The target is a WY-domain-containing RXLR phytopathogen effector protein from Peronosporaceae.

Target sequence: MAKPMKFANEGVPKNWQGKDWQTFKWAMMNVFKENDLKDIAVGDMTEAMLASASNEAKEKFKKCRIKIMRMIGTSVPPEVLQQIRDKETGSEMWAELCSLYEGKQSEAIKAYTTRRLETEL

Starting minibinder sequence: SPLTEAEEDLQDERESIEQKGLPMSLYDMAIAPQERAREAERRYNAAMASGSPAERKAASDDLKDASSDLLDKIYLVKLKALRAQDQ

In silico complex, binder last:
Amino acid sequence: MAKPMKFANEGVPKNWQGKDWQTFKWAMMNVFKENDLKDIAVGDMTEAMLASASNEAKEKFKKCRIKIMRMIGTSVPPEVLQQIRDKETGSEMWAELCSLYEGKQSEAIKAYTTRRLETEL
Amino acid sequence: SPLTEAEEDLQDERESIEQKGLPMSLYDMAIAPQERAREAERRYNAAMASGSPAERKAASDDLKDASSDLLDKIYLVKLKALRAQDQ
Repeated sequence: MAKPMKFANEGVPKNWQGKDWQTFKWAMMNVFKENDLKDIAVGDMTEAMLASASNEAKEKFKKCRIKIMRMIGTSVPPEVLQQIRDKETGSEMWAELCSLYEGKQSEAIKAYTTRRLETEL
Repeated sequence: SPLTEAEEDLQDERESIEQKGLPMSLYDMAIAPQERAREAERRYNAAMASGSPAERKAASDDLKDASSDLLDKIYLVKLKALRAQDQ
């Protein structure tokens, strides 16, 4: 019996069991948006884009990257963290997590489709 | 206090890094954030004792920001220590 996903005070998911990726992704993206972290988390804003920015903007960007790391790392199970913790930035951790779980969903769809083709013939 | 809990967590991580023979430079990245959070807490306490409502609000916001930054840095220290062990 699956336990319901819990949420922290800031809305960050807690006790996620690695199931229902789309609900988890939706919740995390909302947290990123509410904290003005979305563009950094998804890689739309990068360190290279800030090369000419003020020192204050560069420092804020570095702090945001670390905050994203903590939000991701504290919301996933330990075995999932082990698969993404080798990344240097929060956006790389997020990209790897999306790749892992969107690949799993893609494999499940392929298995379902194959089963249907086998039984329809 | 929340800062006290964060500082205990950081001290535990420092001891873990030492016991595992990992580079203490991993811990060093939390030193400045810790000092800033301590200063923010001192300013908050002063504002609560004798500050205006505006000063109390500003000090409260500063303490929240400094505490959040410290927690983020402690988490980064933990992650880098885990990665160093993976090697």

All structures and binding effects described here are computed predictions, and none has been measured.

The first mutant carries R36Y and L71Q. In the starting binder, Arg36 lies near the like-charged target Lys63, and Leu71 rests against target Arg70. Bearing these mutations, the binder is predicted to bind with about unchanged strength, so the starting design remains the incumbent. Tyr36 makes no stable contact, while Gln71 stays against Arg70 and adds a hydrogen bond. Position 71 appears to tolerate a neutral polar side chain.

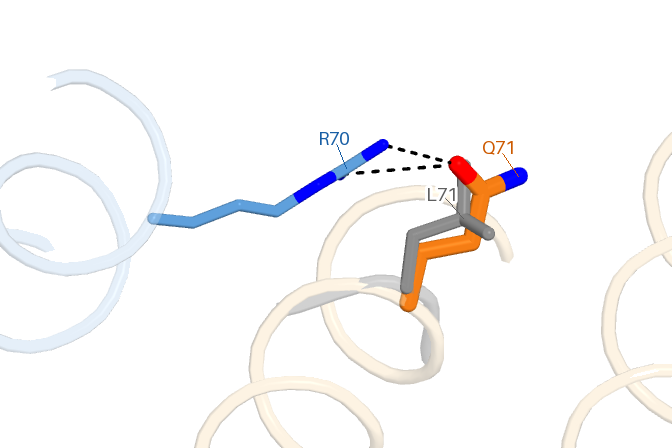
L71Q beside target Arg70, with the old side chain in gray, the new one in orange and the target in blue. Dashes in these pictures mark polar contacts in a single prediction; the description keeps to bonds found in a majority of the models.

L71W and D72Q alter neighbors on binder helix 3. Leu71 touches target Arg70, and Asp72 contacts target Ile66 and forms salt bridges with Lys67 and Arg70. Computed against the incumbent, the outcome is roughly flat, and neither mutation is kept. The binder shifts: Trp71 spans target Ala8, Arg70 and Thr74, while Gln72 only grazes Ile66 and Arg70. Binder Glu5 and Glu8 reach target Ala8 and Lys6, and binder Ser68 moves its hydrogen bond from Lys67 to Arg70. These new contacts may offset the lost salt bridges.

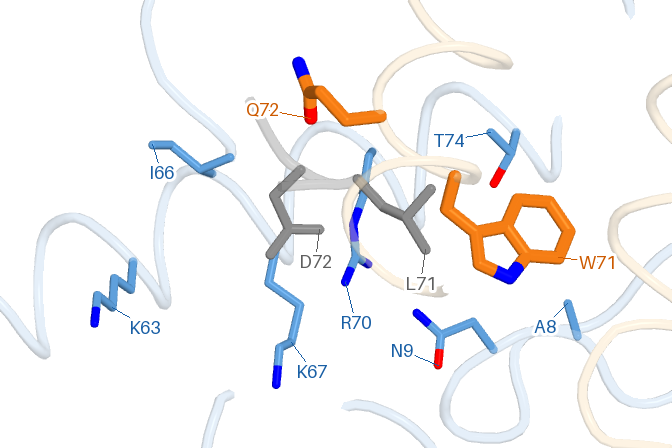
D72Q and L71W with target residues including Ala8, Ile66, Lys67, Arg70 and Thr74.

L71F and L82F replace binder leucines that lie against target Arg70 and Arg85, respectively. The model indicates greatly impaired binding. It yields no reliable bound structure, so contacts cannot explain the loss. Since the larger tryptophan is accommodated at position 71 in the previous mutant, a poorly fitting ring at 82 is one possibility.

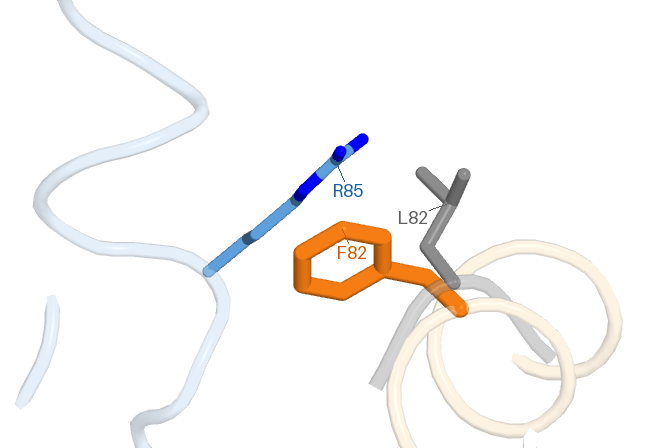
L82F beside target Arg85.

The next mutant combines K73L and Y75T. Binder Lys73 touches target Ile66, while Tyr75 sits against target Met69, Arg70, Gly73 and Thr74 and hydrogen-bonds to the Gly73 backbone. With these mutations, the binder is expected to bind far less strongly, and it cannot be placed with confidence. A glycine leaves room on a helix surface for a ring to lie close, and threonine is probably too short to fill that space, although K73L may also contribute.

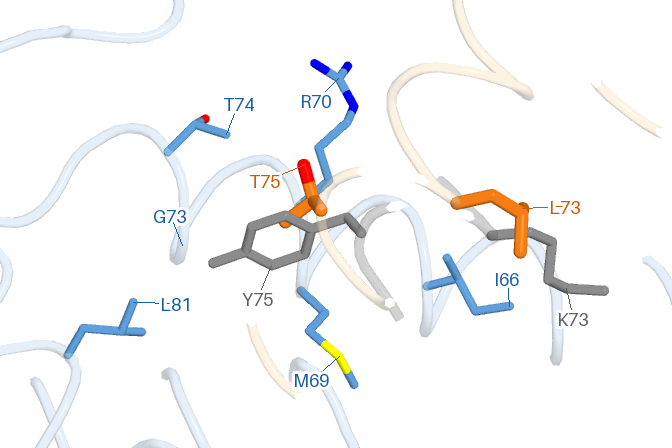
Y75T and K73L with target Ile66, Met69, Arg70, Gly73, Thr74 and Leu81.

D69A and L71E change binder Asp69, which forms a salt bridge with target Lys63, and Leu71, which contacts target Arg70. Relative to the incumbent, the computed outcome is negative for binding. The bound arrangement is uncertain, but an acid at position 71 apparently does not substitute for one at 69, near the target's lysines.

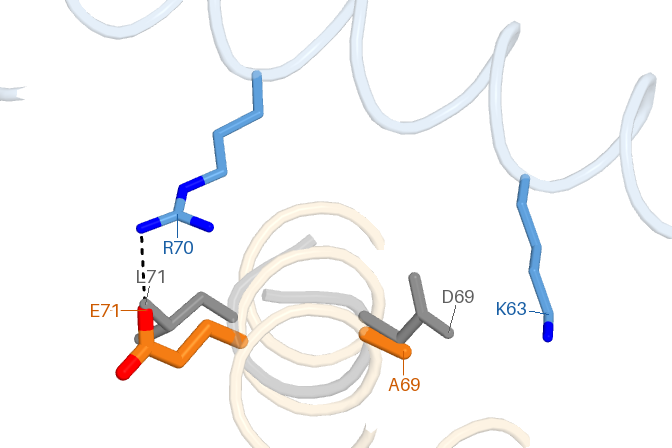
L71E and D69A with target Lys63 and Arg70.

Y75E and D86E replace the binder's ring over target Gly73 and its aspartate paired with target Arg85. Model output for this pair shows severely impaired binding, with no dependable placement. D86E preserves the charge, so the likelier cause is Y75E, which removes the ring and would bring a carboxylate onto a partly nonpolar surface.

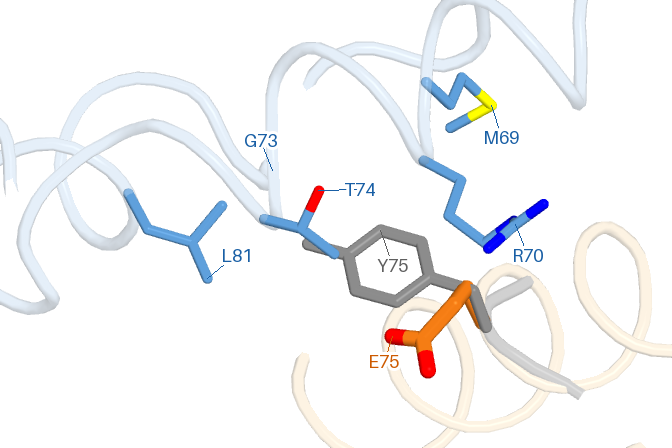
Y75E laid onto the incumbent's pose, with target Met69, Arg70, Gly73, Thr74 and Leu81.

R36E and D69R reverse two binder charges near target Lys63, the like-charged Arg36 and the salt-bridging Asp69. Carrying both, the binder is predicted to bind much less strongly, and its position is unresolved. Arginine at 69 would face a basic stretch of the target helix, a probable repulsion that an acid at 36 does not seem to offset.

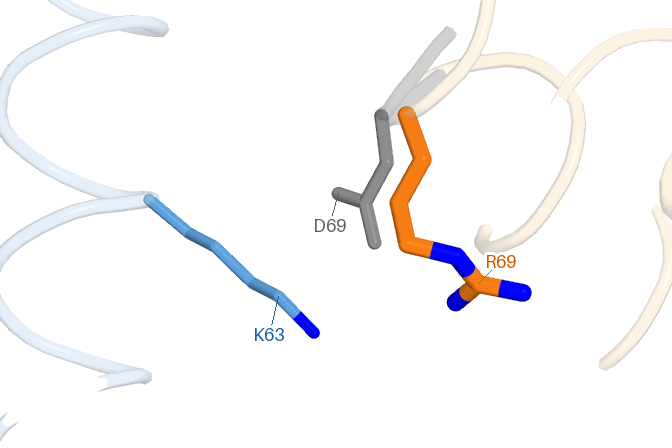
D69R beside target Lys63.

L76A and L79E change the two binder leucines that contact target Met69. The computed comparison with the incumbent is strongly negative, and no credible complex emerges. Shortening one leucine and charging the other plausibly strips hydrophobic cover from the methionine, though their effects cannot be separated.

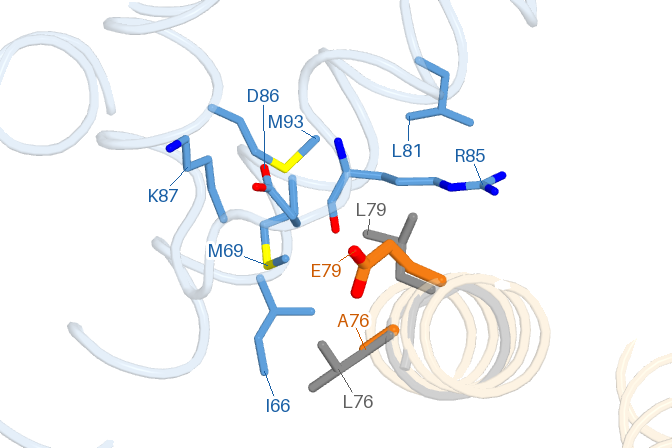
L79E and L76A laid onto the incumbent's pose, with target residues including Ile66, Met69, Leu81 and Arg85.

Y75S and L76I alter binder Tyr75, which covers the surface around target Gly73, and Leu76, which touches target Met69. The model reports greatly impaired binding and gives no trustworthy geometry. Isoleucine remains hydrophobic, so suspicion falls mainly on the missing ring, as in the mutants with threonine or glutamate at 75.

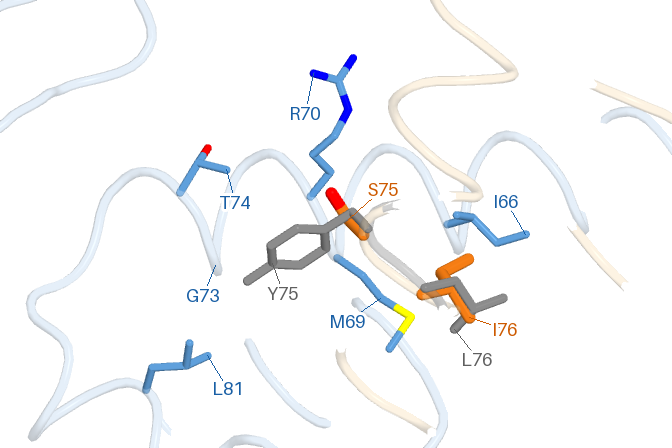
Y75S and L76I laid onto the incumbent's pose, with target residues including Met69, Arg70, Gly73 and Thr74.

K20Y and Y75F change binder Lys20, on helix 1 with no stable target contact, and Tyr75, whose hydroxyl bonds to the target Gly73 backbone. Bearing these mutations, the binder is predicted to bind more strongly and becomes the incumbent. Phe75 retains the contacts with target Met69, Arg70, Gly73 and Thr74 without the hydrogen bond, and Tyr20 does not engage the target. Binder Ser68 gains a hydrogen bond to target Arg70, while Asp69 and Lys73 release target Lys63 and Ile66. The ring seems to matter more than its hydroxyl, but neither mutation can be credited alone.

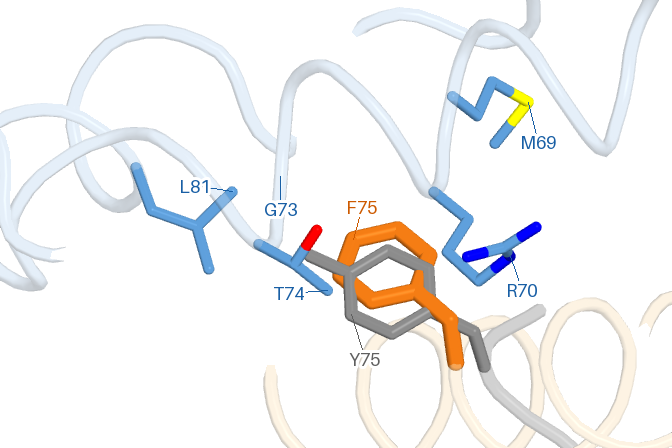
Y75F with target Met69, Arg70, Gly73, Thr74 and Leu81.

D72Q and L79Q are made on this new incumbent, where Asp72 bridges target Lys67 and Arg70 and Leu79 now lies against target Arg85. The computed outcome is strongly negative for binding, with no well-defined complex. D72Q is tolerated alongside L71W, so the loss here may reflect salt bridges removed without compensation, a polar residue at 79, or both.

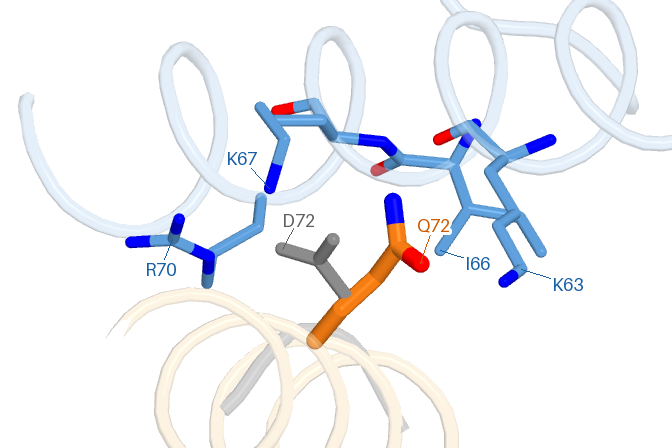
D72Q laid onto the incumbent's pose, with target Lys63, Ile66, Lys67 and Arg70.

D9Y and E13F replace two acids on binder helix 1, neither in steady contact with the target. Model output shows improved binding, and both mutations join K20Y and Y75F in the incumbent. Tyr9 reaches target Thr74, while Phe13 makes no lasting contact. Binder Glu5 now touches target Ala8 and Asn9 and hydrogen-bonds to the Asn9 backbone. The gain probably comes from helix 1 adding a second contact area beside helix 3.

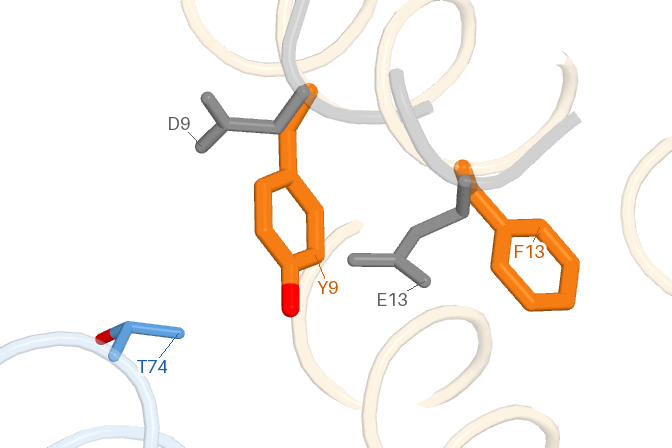
D9Y and E13F with target Thr74, the previous binder laid onto the new pose.

Y27V and S68D change binder Tyr27, on helix 2 without a stable target contact, and Ser68, which hydrogen-bonds to target Glu10, Lys67 and Arg70. With this pair, the binder is expected to bind less strongly. Val27 stays uninvolved, and Asp68 forms salt bridges with Lys67 and Arg70 but sits near the negative Glu10. Binder Asp72 loses its bridge to Lys67, and Phe75 loses contact with target Leu81. Repulsion and competition for the lysine may outweigh the new pairings.

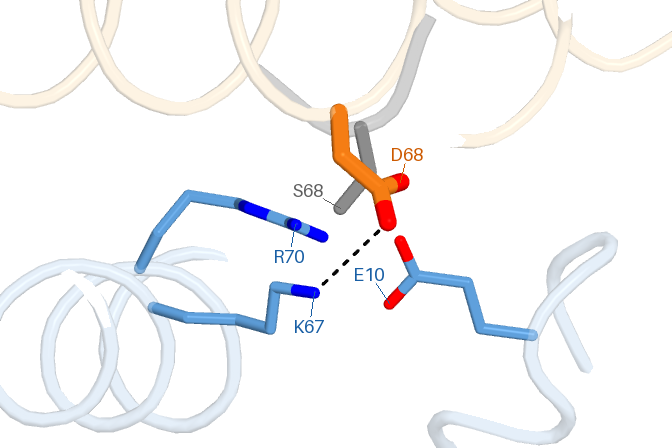
S68D with target Glu10, Lys67 and Arg70.

D69G and L71A replace binder Asp69, now paired with target Lys67, and Leu71, still against target Arg70. Computed against the incumbent, the outcome is sharply negative. Ala71 keeps touching Arg70, but Gly69 has no steady partner. The lost salt bridge and glycine's tendency to destabilize helices are plausible causes, and alanine's smaller surface may add to them.

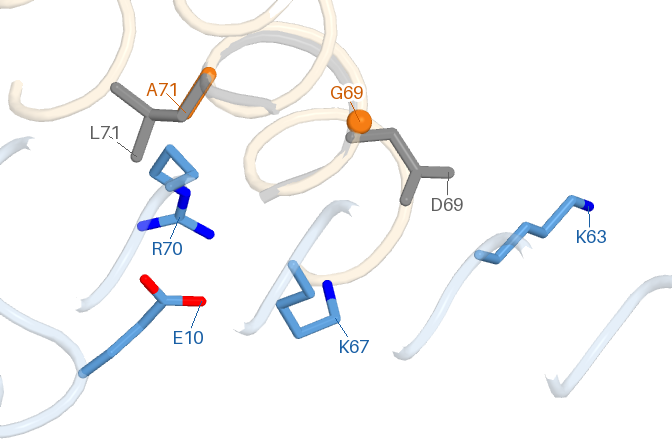
L71A and D69G with target Glu10, Lys63, Lys67 and Arg70.

S68D is next paired with D86W. Binder Ser68 bonds to target Glu10, Lys67 and Arg70, and Asp86 forms a salt bridge with target Arg85. The model indicates greatly impaired binding. Trp86 trades that bridge for packing against target Leu81, Gln82 and Arg85. Asp68 pairs with Lys67 close to Glu10, while binder Asp72 loses Lys67, binder Lys64 approaches that same positive charge, and Glu5 leaves target Ala8. The added packing apparently cannot make up for the disturbed charge pairing.

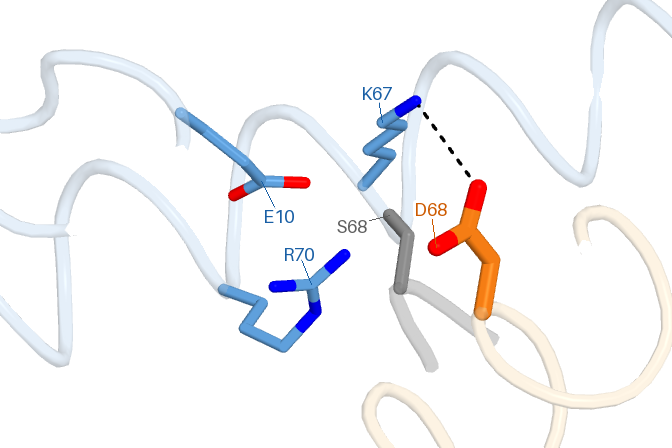
S68D in the mutant carrying D86W, with target Glu10, Lys67 and Arg70.

E5Q and S68D alter binder Glu5, which touches target Ala8 and hydrogen-bonds to Asn9, and Ser68, the partner of target Glu10, Lys67 and Arg70. Bearing both, the binder is predicted to bind far less strongly. Gln5 merely rests on Asn9, without the hydrogen bonds. Asp68 again takes Lys67 from binder Asp72 and lies near Glu10, and Phe75 exchanges target Leu81 for Thr74. Both contact areas are probably weakened.

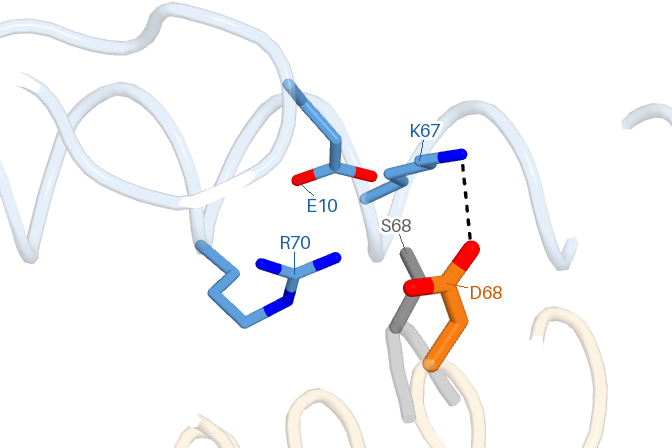
S68D in the mutant carrying E5Q, with target Glu10, Lys67 and Arg70.

Q11E and S68D change binder Gln11, which has no stable target contact, and the same Ser68 between target Glu10, Lys67 and Arg70. The computed outcome is strongly negative relative to the incumbent. Glu11 finds no partner. Asp68 pairs with Lys67 near Glu10, binder Lys64 approaches Lys67, and binder Asp72 and Phe75 lose their respective bridge to Lys67 and contact with target Leu81. This recurring pattern implicates S68D, although it is never tested alone.

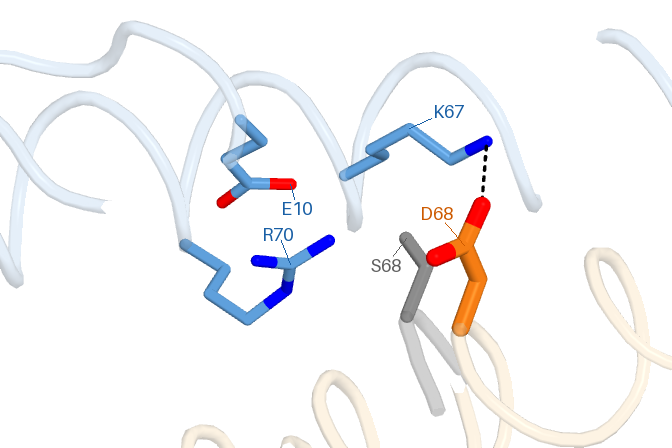
S68D in the mutant carrying Q11E, with target Glu10, Lys67 and Arg70.

The best design carries D9Y, E13F, K20Y and Y75F. It is predicted to bind far better than the starting design, and its interface is modelled with confidence.

Final sequence: SPLTEAEEYLQDFRESIEQYGLPMSLYDMAIAPQERAREAERRYNAAMASGSPAERKAASDDLKDASSDLLDKIFLVKLKALRAQDQ

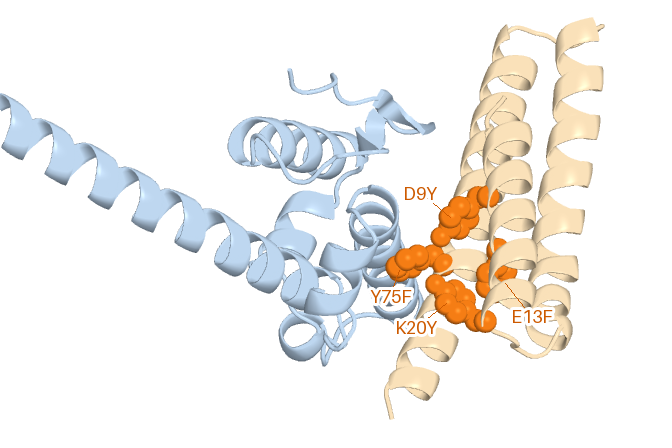
The final complex, with the target in pale blue, the binder in pale orange and side chains that differ from the start as orange spheres.

The predictions favor a binder whose helix 3 lays an aromatic ring at position 75 against target Met69, Arg70, Gly73 and Leu81, with phenylalanine sufficient. Beside it they favor aspartates at 69 and 72 facing the target's basic Lys67 and Arg70 patch, and a small, neutral hydrogen-bonding serine at 68, where target Glu10 is also close. Farther along, binder Leu79, Leu82 and Asp86 surround target Arg85, and binder Arg83 bonds to the backbone of that loop. On helix 1, Glu5 and Tyr9 extend the interface to target Ala8, Asn9 and Thr74. Binder position 71 appears more permissive, accepting glutamine or tryptophan in the pairs examined.

Because every mutation comes with a partner, the features to avoid are inferred. The predictions disfavor small or charged residues at binder position 75, removal or reversal of the charge at 69, polar residues at 79, and an acid at 68, even though it forms a salt bridge of its own.